Scientist: The target is a DUF4440 domain-containing protein from Pseudomonas: MQSGEPQQVAALYSDDAILLPTLSSKPRLTAESRIDYFKGFLSKQPSGVLNTYHVTQGCNMVNLSGLYTFTFARTGEKVPARYSFTYRLDAGHWLIHSHHSSLLPGS

The starting binder is a 117-residue nanobody: QVQLVESGGGLVQPGGSLRLSCAASRSISSVYPMGWYRQAPGKERESVASHGIGGRTYYADSVKGRFTISRDNAKNTVYLQMNSLKPEDTAVYYCTTHVPTDFARSWGQGTQVTVSS

Modelled complex:
């Protein structure tokens, strides 16, 4: 399963978004840095499964947290992880404002 | 990748009504946003209405009170009921959704709405 260019994936995030990716030690705090991250990530031909989710709803923000698993077709690597997405409503657009992803313990 | 198919557009007189439908190729959890954008000739694509994460709805100021978004999860379909239509509502209406594991926002091909006497 292959989708979008790195710019298209990064556009799902707000301009001031915080991406804490599983596979990089570097926080991605700018659009340029997030695009750079996704260049590497998408080159591995990832596919993902959202295993579980929990929703917490605020005024203009919604948190979605749970477990997901990425499989990389190029390498055969499987990465089970924990995630937290915070979506924010920005001028009519639901964009990811914060995304934290970490390895599932014992994986 | 989710494929989205819009229907229900057409030509209608000012003050009239249309109901747009957007069918998804597979079940999409209600936690993922689905919504409607529109693009008139020479204008940027703009958000019209969304059924967001957790079921929260959004409407552009220009359509509040006239348009209603609804979602039928059993049919994998989102609807836009458009009442009291005006010539400035003339546009191509696009359905969209975001599923994080798809690594992209999905868009339909669009349906034309023309409001003209």
């Amino acid at each position: 399963m292959q989708s979008g260019e790195p710019q298209q994936v990064a556009a799902l995030y707000s301009d001031d978004a915080i991406l804490l990716p599983t596979l990089s030690s570097k926080p991605r705090l700018t659009a340029e840095s997030r695009i750079d991250y996704f260049k590497g990530f998408l080159s591995k031909q990832p596919s993902g499964v959202l295993n579980t989710y929990h929703v917490t709803q605020g005024c203009n923000m919604v948190n979605l947290s749970g477990l997901y698993t990425f499989t990389f077709a190029r390498t055969g690597e499987k990465v089970p992880a924990r995630y937290s997405f915070t979506y924010r409503l920005d001028a009519g657009h639901w964009l990811i404002h914060s995304h934290h992803s970490s390895l599932l313990p014992g994986s | 990748q989710v494929q989205l198919v819009e229907s229900g557009g057409g030509l209608v007189q000012p003050g009239g009504s249309l109901r747009l439908s957007c069918a998804a190729s597979r079940s999409i959890s209600s936690v993922y946003p689905m919504g409607w954008y529109r693009q008139a000739p020479g204008k940027e694509r703009e958000s019209v209405a969304s059924h967001g994460i957790g079921g929260r709805t959004y409407y552009a100021d220009s359509v509040k009170g006239r348009f209603t978004i609804s979602r039928d999860n059993a049919k994998n379909t989102v609807y836009l009921q458009m009442n009291s239509l005006k010539p400035e509502d003339t546009a191509v209406y696009y359905c969209t959704t975001h599923v994080p594991t798809d690594f992209a926002r999905s868009w339909g091909q669009g349906t034309q709405v023309t409001v003209s006497s």

Where do they meet?

Colleague: Every structure and binding outcome here is computed, not measured. Numbering is sequential along each chain, without an antibody scheme.

The site is a largely hydrophobic surface of strands, with adjoining helices and loops. The binder's CDR1 rests on target L50, Y53, V55 and L64. CDR2 covers target V62, Y87, L89 and W94, while CDR3 stretches from target F85 to helix residues L12, F41 and L42. Framework Y37 and S47 hydrogen-bond to target H93 and the G92 backbone, respectively.

Scientist: With R56→L in CDR2 and R105→L in CDR3, is the nanobody predicted to bind more tightly or more loosely?

Colleague: Neither; predicted binding is about the same, so the start remains the working design. Binder R56 hydrogen-bonds to the backbone of target G58 and C59. Leucine gives that up and lies against target Q57 and W94. Position 105 only grazes the target either way. The hydrogen bonds from R56 appear replaceable.

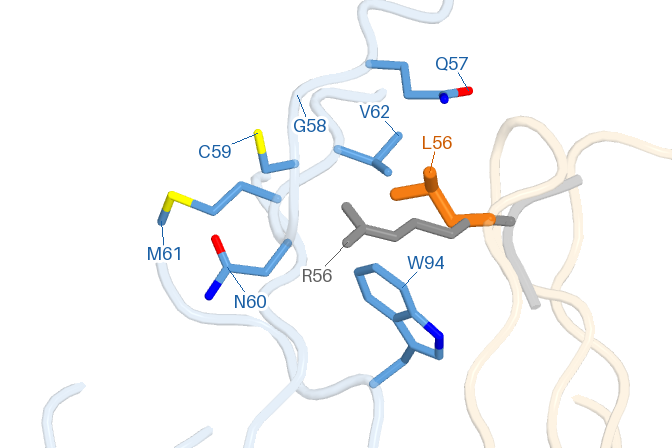
R56→L near target Q57, G58, C59 and W94, with the old side chain gray, the new one orange and target residues blue. The close-ups each come from a single predicted structure, whose polar contacts are dashed; the discussion ignores those that don't recur across predictions.

Scientist: Do S29→L in CDR1 and D102→N and F103→N in CDR3 improve modelled binding, or are they a liability?

Colleague: They're a predicted liability, and the variant has no reliable placement. Binder S29 and D102 contribute little contact, but F103 sits among target F41, L42, P46 and F70. Polar asparagine probably suits that greasy pocket poorly, though its effect isn't isolated.

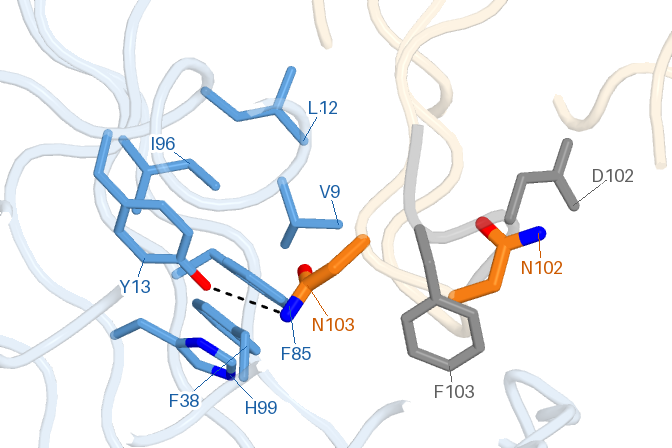
F103→N and D102→N, with target V9, L12, F38 and F85.

Scientist: Is V31→F in CDR1, with R105→S, expected to gain affinity?

Colleague: No, predicted affinity falls. Binder V31 fits against target Y53, V55 and L64, where a phenyl ring might be too bulky. The variant's position is too uncertain to confirm that or to rule out the serine.

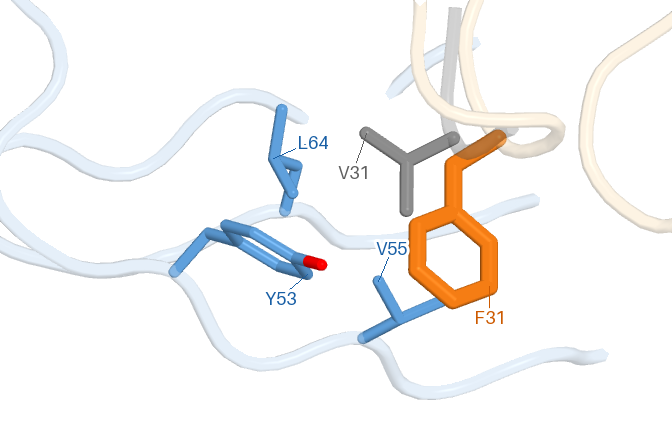
V31→F beside target Y53, V55 and L64.

Scientist: Do V31→I and F103→V strengthen or weaken the modelled complex?

Colleague: They weaken it in the predictions. Binder I31 keeps target Y53 and L64 but loses V55. Of the target pocket around the old phenylalanine, V103 reaches only L42, which suggests that valine is too short to fill it.

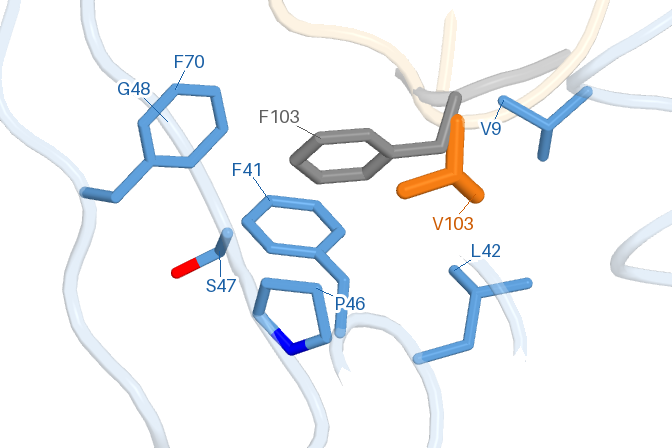
F103→V with target F41, L42, P46 and F70.

Scientist: Does a variant with R56→F and Y58→F in CDR2, plus F103→M, outperform the working design?

Colleague: No, predicted binding is on par, so none is kept. Binder F56 lies on target Q57 and W94, and F58 holds target L89 and G92 without the hydroxyl. M103 keeps target F41, L42 and F70, exchanging P46 and S47 for V9 and F38. A long, flexible hydrophobe seems able to stand in for the ring.

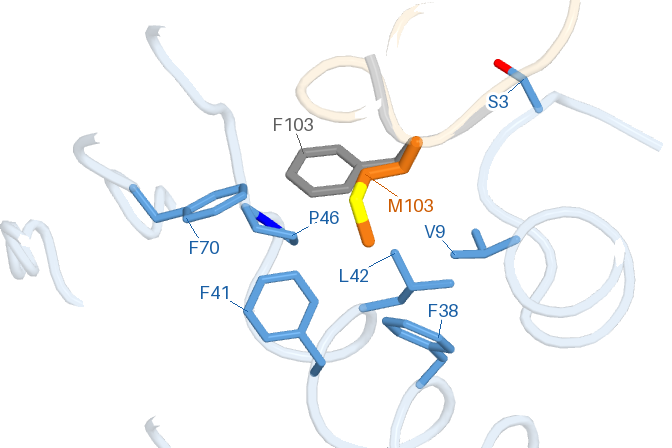
F103→M with target V9, F38, F41, L42 and F70.

Scientist: Is a variant with S29→P, G54→I and A104→Y, one in each CDR, predicted to bind more strongly?

Colleague: No, it's predicted to bind more weakly. Binder P29 makes no lasting contact. Where glycine and alanine only skim the surface, I54 meets target V55, Q57 and V62, and Y104 hydrogen-bonds to target E5. However, binder S47 loses target G92 and binder Y58 loses target L89. The added bulk may pull that edge away.

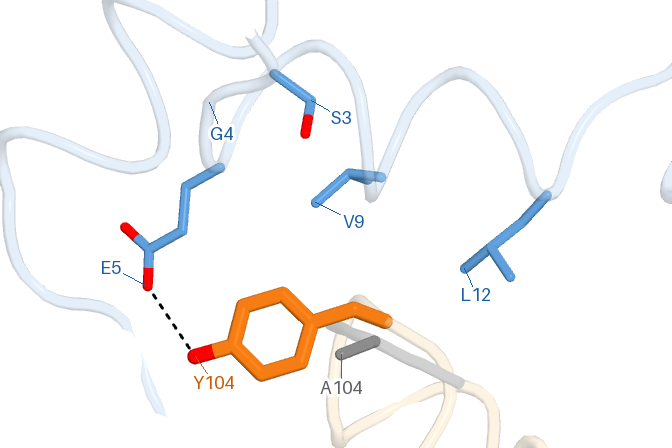
A104→Y near target E5, V9 and L12.

Scientist: Is predicted binding tighter or looser with G54→S and R105→G?

Colleague: Far looser, and the model finds no dependable arrangement. In the working design, G54 only brushes target V55 and Q57, and R105 brushes target L12, W94 and L95, so contacts don't explain the drop. Removing one glycine and adding another could change the loop shapes.

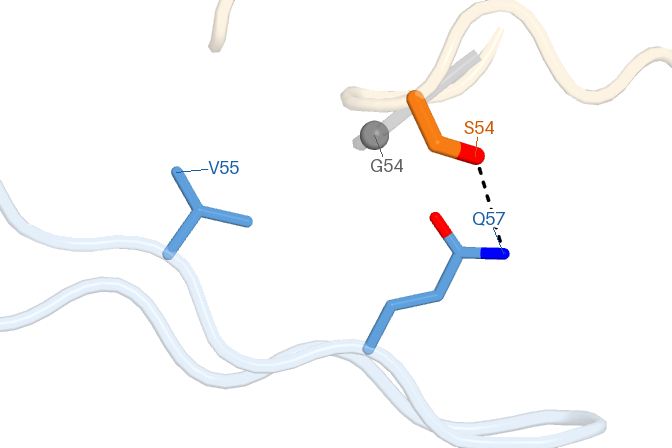
G54→S beside target V55 and Q57.

Scientist: Are S29→H and Y32→I in CDR1, with P100→R in CDR3, an improvement or a liability?

Colleague: A large predicted liability, leaving the binding geometry unresolved. Binder Y32 normally rests on target L50, and P100 on target F85. Arginine would bring a long, charged side chain onto a nonpolar surface, which is one plausible cause.

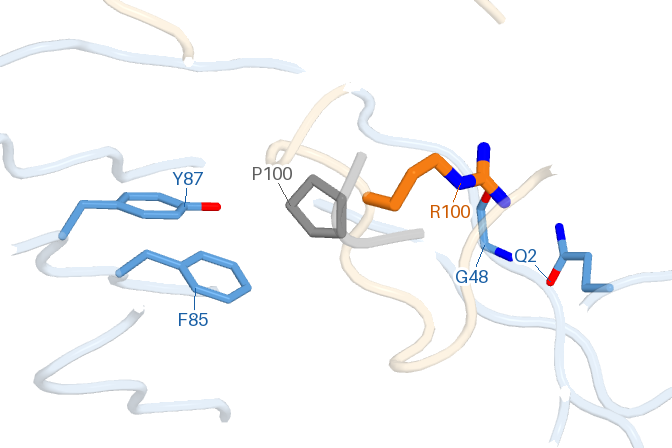
P100→R with target G48, F85 and Y87.

Scientist: Does G52→V in CDR2, with P100→V and D102→W, raise computed affinity?

Colleague: No, computed affinity drops, and the new contacts can't be trusted. Binder G52 and D102 have no steady partners to lose, whereas P100 touches target F85. Replacing both glycine and proline may disturb the backbone.

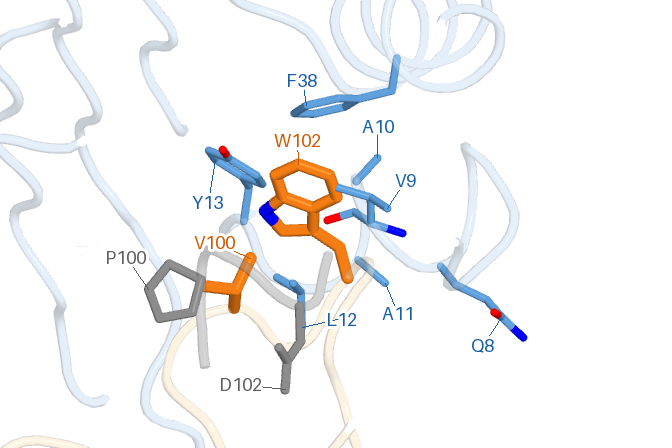
D102→W and P100→V, overlaid on the earlier design's pose, near target Q8, V9, L12 and F38.

Scientist: Would S29→G, G52→L and P100→G strengthen or weaken the predicted complex?

Colleague: They weaken it greatly in the model, with no convincing fit. Glycine at binder position 100 removes the ring that meets target F85 and restrains CDR3. That could be costly, but the other mutations may share the blame.

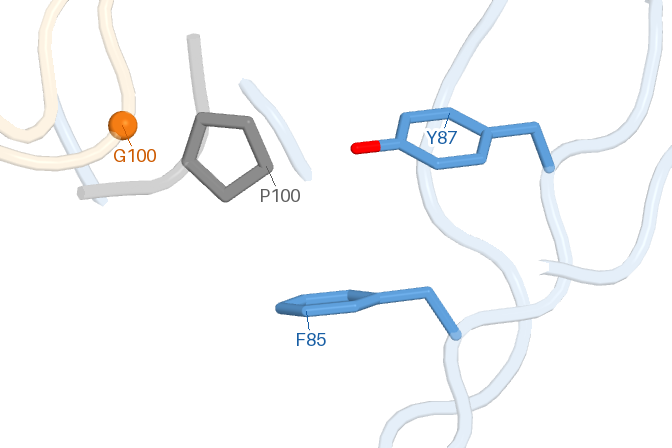
P100→G beside target F85 and Y87.

Scientist: Does R56→I, with V99→G in CDR3, outperform the working design?

Colleague: Yes, it's predicted to bind better, and it becomes the working design. Binder I56 trades arginine's hydrogen bonds for packing against target Q57, keeping W94. G99 just grazes target Y87, where valine has no steady contact. Binder P100 gains target L50 and L64, although binder Y32 loses L50 and H98 loses target Y87. Glycine may let CDR3 settle differently, but neither mutation is tested alone.

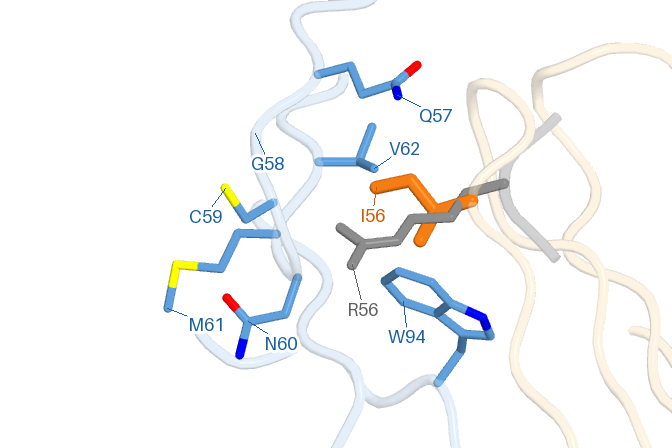
R56→I near target Q57, G58, C59 and W94.

Scientist: On that background, are D102→R, F103→I and R105→E predicted to give stronger binding?

Colleague: No, predicted binding is much weaker, with no settled pose. In the working design, F103 occupies the pocket by target F41 and F70, R105 now hydrogen-bonds to the target W94 backbone, and D102 skims target L12. Isoleucine may underfill the pocket, and glutamate's side chain cannot donate that bond.

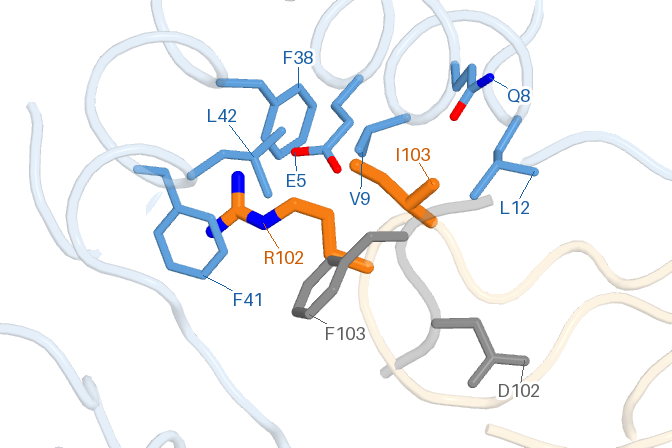
F103→I and D102→R, overlaid on the earlier design's pose, near target V9, L12, F41 and L42.

Scientist: How about S29→P, with I53→L and Y58→R in CDR2: tighter or looser in the model?

Colleague: Far looser by prediction, and its placement is uncertain. Binder S29 has no steady partner, but I53 sits on target V55, V62 and Y87, and Y58 on target L89 and G92. Altered branching and an added charge could each spoil that hydrophobic fit.

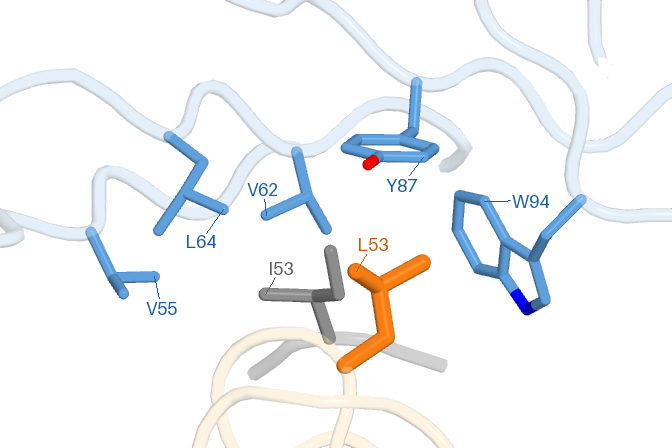
I53→L with target V55, V62, L64 and Y87.

Scientist: Do I53→Y, I56→V and G99→S help or hurt?

Colleague: They hurt predicted binding. Binder Y53 keeps target V62 and Y87 but swaps V55 for W94, while V56 retains isoleucine's partners. S99 loses the light touch on target Y87, and binder Y32 returns to target L50, hinting that the earlier rearrangement partly reverses.

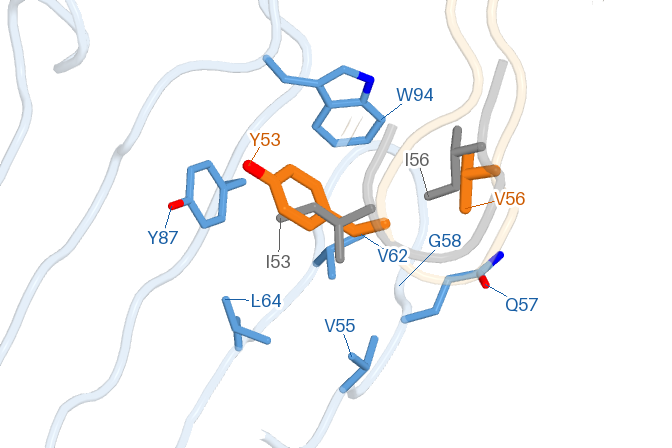
I53→Y and I56→V near target V55, Q57, V62, Y87 and W94.

Scientist: Are H51→M and G52→V in CDR2, with T101→I in CDR3, a predicted affinity gain?

Colleague: No, expected affinity decreases. Binder M51 grazes target W94, and V52 presses against target V62 and W94, but binder I53 loses target V62 and Y87. I101 gains target V49 and L50 while losing F70. Valine at 52 may displace its neighbor from a useful position.

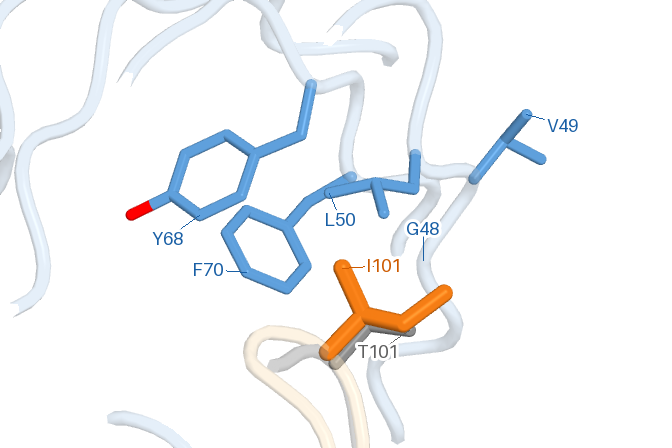
T101→I with target G48, V49, L50, Y68 and F70.

Scientist: Do I56→L and G99→S make the computed complex stronger or weaker?

Colleague: Weaker, according to the prediction, even though binder L56 adds target V62 and T101 gains a hydrogen bond to the target G48 backbone. S99 again leaves target Y87, and binder R105 loses its bond to target W94. Both variants with serine at 99 fall behind, suggesting that glycine matters there.

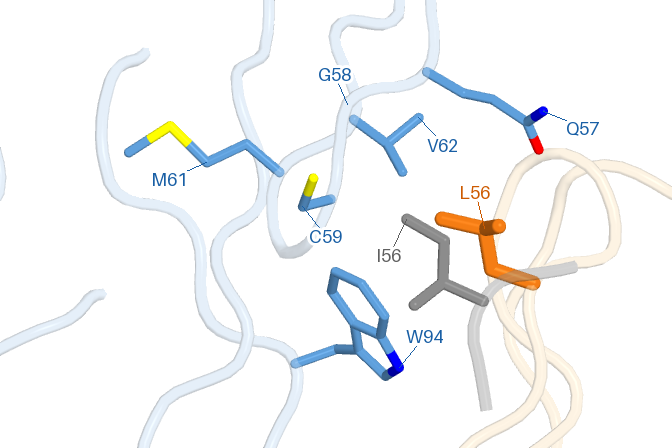
I56→L near target Q57, V62 and W94.

Scientist: Does the G54→A, D102→L and R105→I variant beat the working design?

Colleague: No, it's predicted to fall far short, with no credible docking geometry. Isoleucine cannot make binder R105's side-chain bond to target W94. G54 and D102 make only glancing contact, so any cost there may involve loop shape.

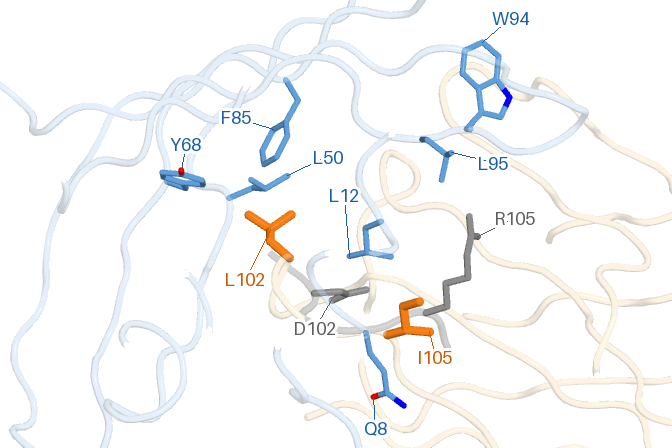
D102→L and R105→I with target Q8, L12, W94 and L95.

Scientist: Are V31→N and P33→I in CDR1, with T101→I, predicted to strengthen binding?

Colleague: Yes, modelled binding is stronger, and all three enter the working design. Binder I33 lies against target Y87 and W94, where proline hardly reaches W94. I101 trades target Y68 and F70 for V49 and L50, while N31 keeps target Y53 and L64 but loses L50. Added hydrophobic coverage is a likely reason, though T101→I also appears in a losing variant.

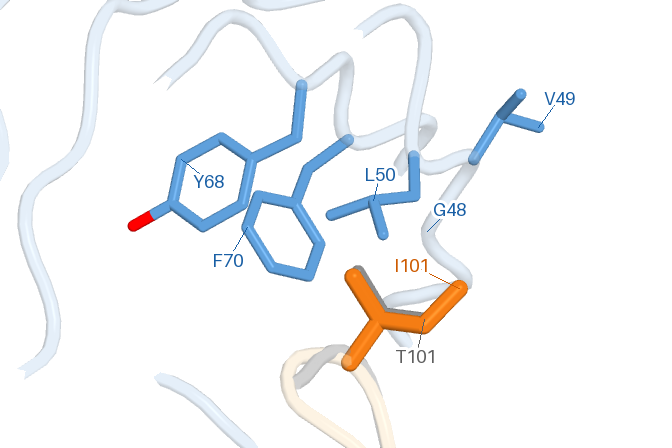
T101→I beside target G48, V49, L50, Y68 and F70.

Scientist: With N31→P, I56→V and F103→M, is expected binding tighter or looser?

Colleague: Tighter in the predictions, so these are kept too. Binder P31 regains target L50, and the neighboring S30 backbone hydrogen-bonds to target Y53, perhaps because proline steadies CDR1. V56 keeps target Q57 and W94 but drops V62. M103 exchanges target P46 for V9 within the same pocket. Binder H98 also bonds to the target W94 backbone, and I101 gains target F70. No single mutation can take the credit.

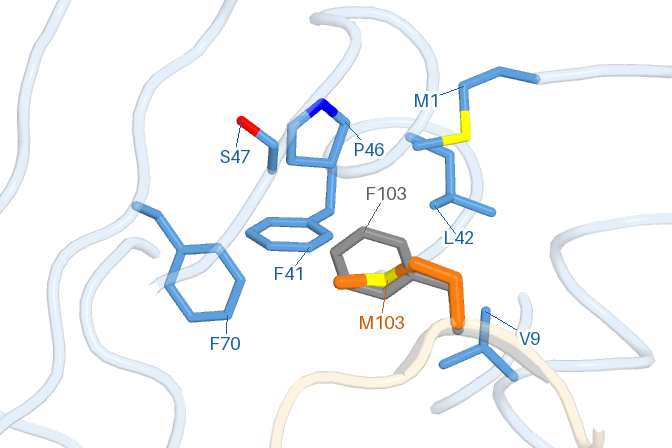
F103→M with target V9, F41, L42, P46 and F70.

Scientist: Which design comes out best overall?

Colleague: That one, which is predicted to bind far better than the start. It carries V31→P, P33→I, R56→V, V99→G, T101→I and F103→M: QVQLVESGGGLVQPGGSLRLSCAASRSISSPYIMGWYRQAPGKERESVASHGIGGVTYYADSVKGRFTISRDNAKNTVYLQMNSLKPEDTAVYYCTTHGPIDMARSWGQGTQVTVSS

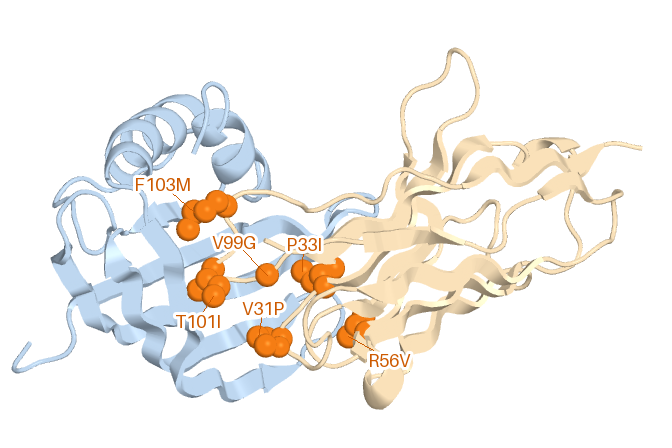
The final complex, with the target pale blue, the binder pale orange and side chains that differ from the start as orange spheres.

Scientist: What does this target want from a binder?

Colleague: The predictions favor well-fitted hydrophobic side chains across its strands: proline at 31 by target L50, Y53 and L64, isoleucines at 33 and 53 around target Y87, and valine or isoleucine at 56 against target W94. In CDR3 they favor G99, P100 and I101, then methionine or phenylalanine at 103 to reach target F41, L42 and F70. Binder Y37, S47, Y58 and H98 hold the edge around target G92, H93 and W94 through packing and hydrogen bonds.

They disfavor short, beta-branched or polar residues at 103, and replacing binder G52, G54, I53, P100 or D102. Those warnings come from combined mutations, so each is an inference. Extra bulk also tends to fare poorly when its new contacts come at the expense of CDR2's packing or the framework's hold.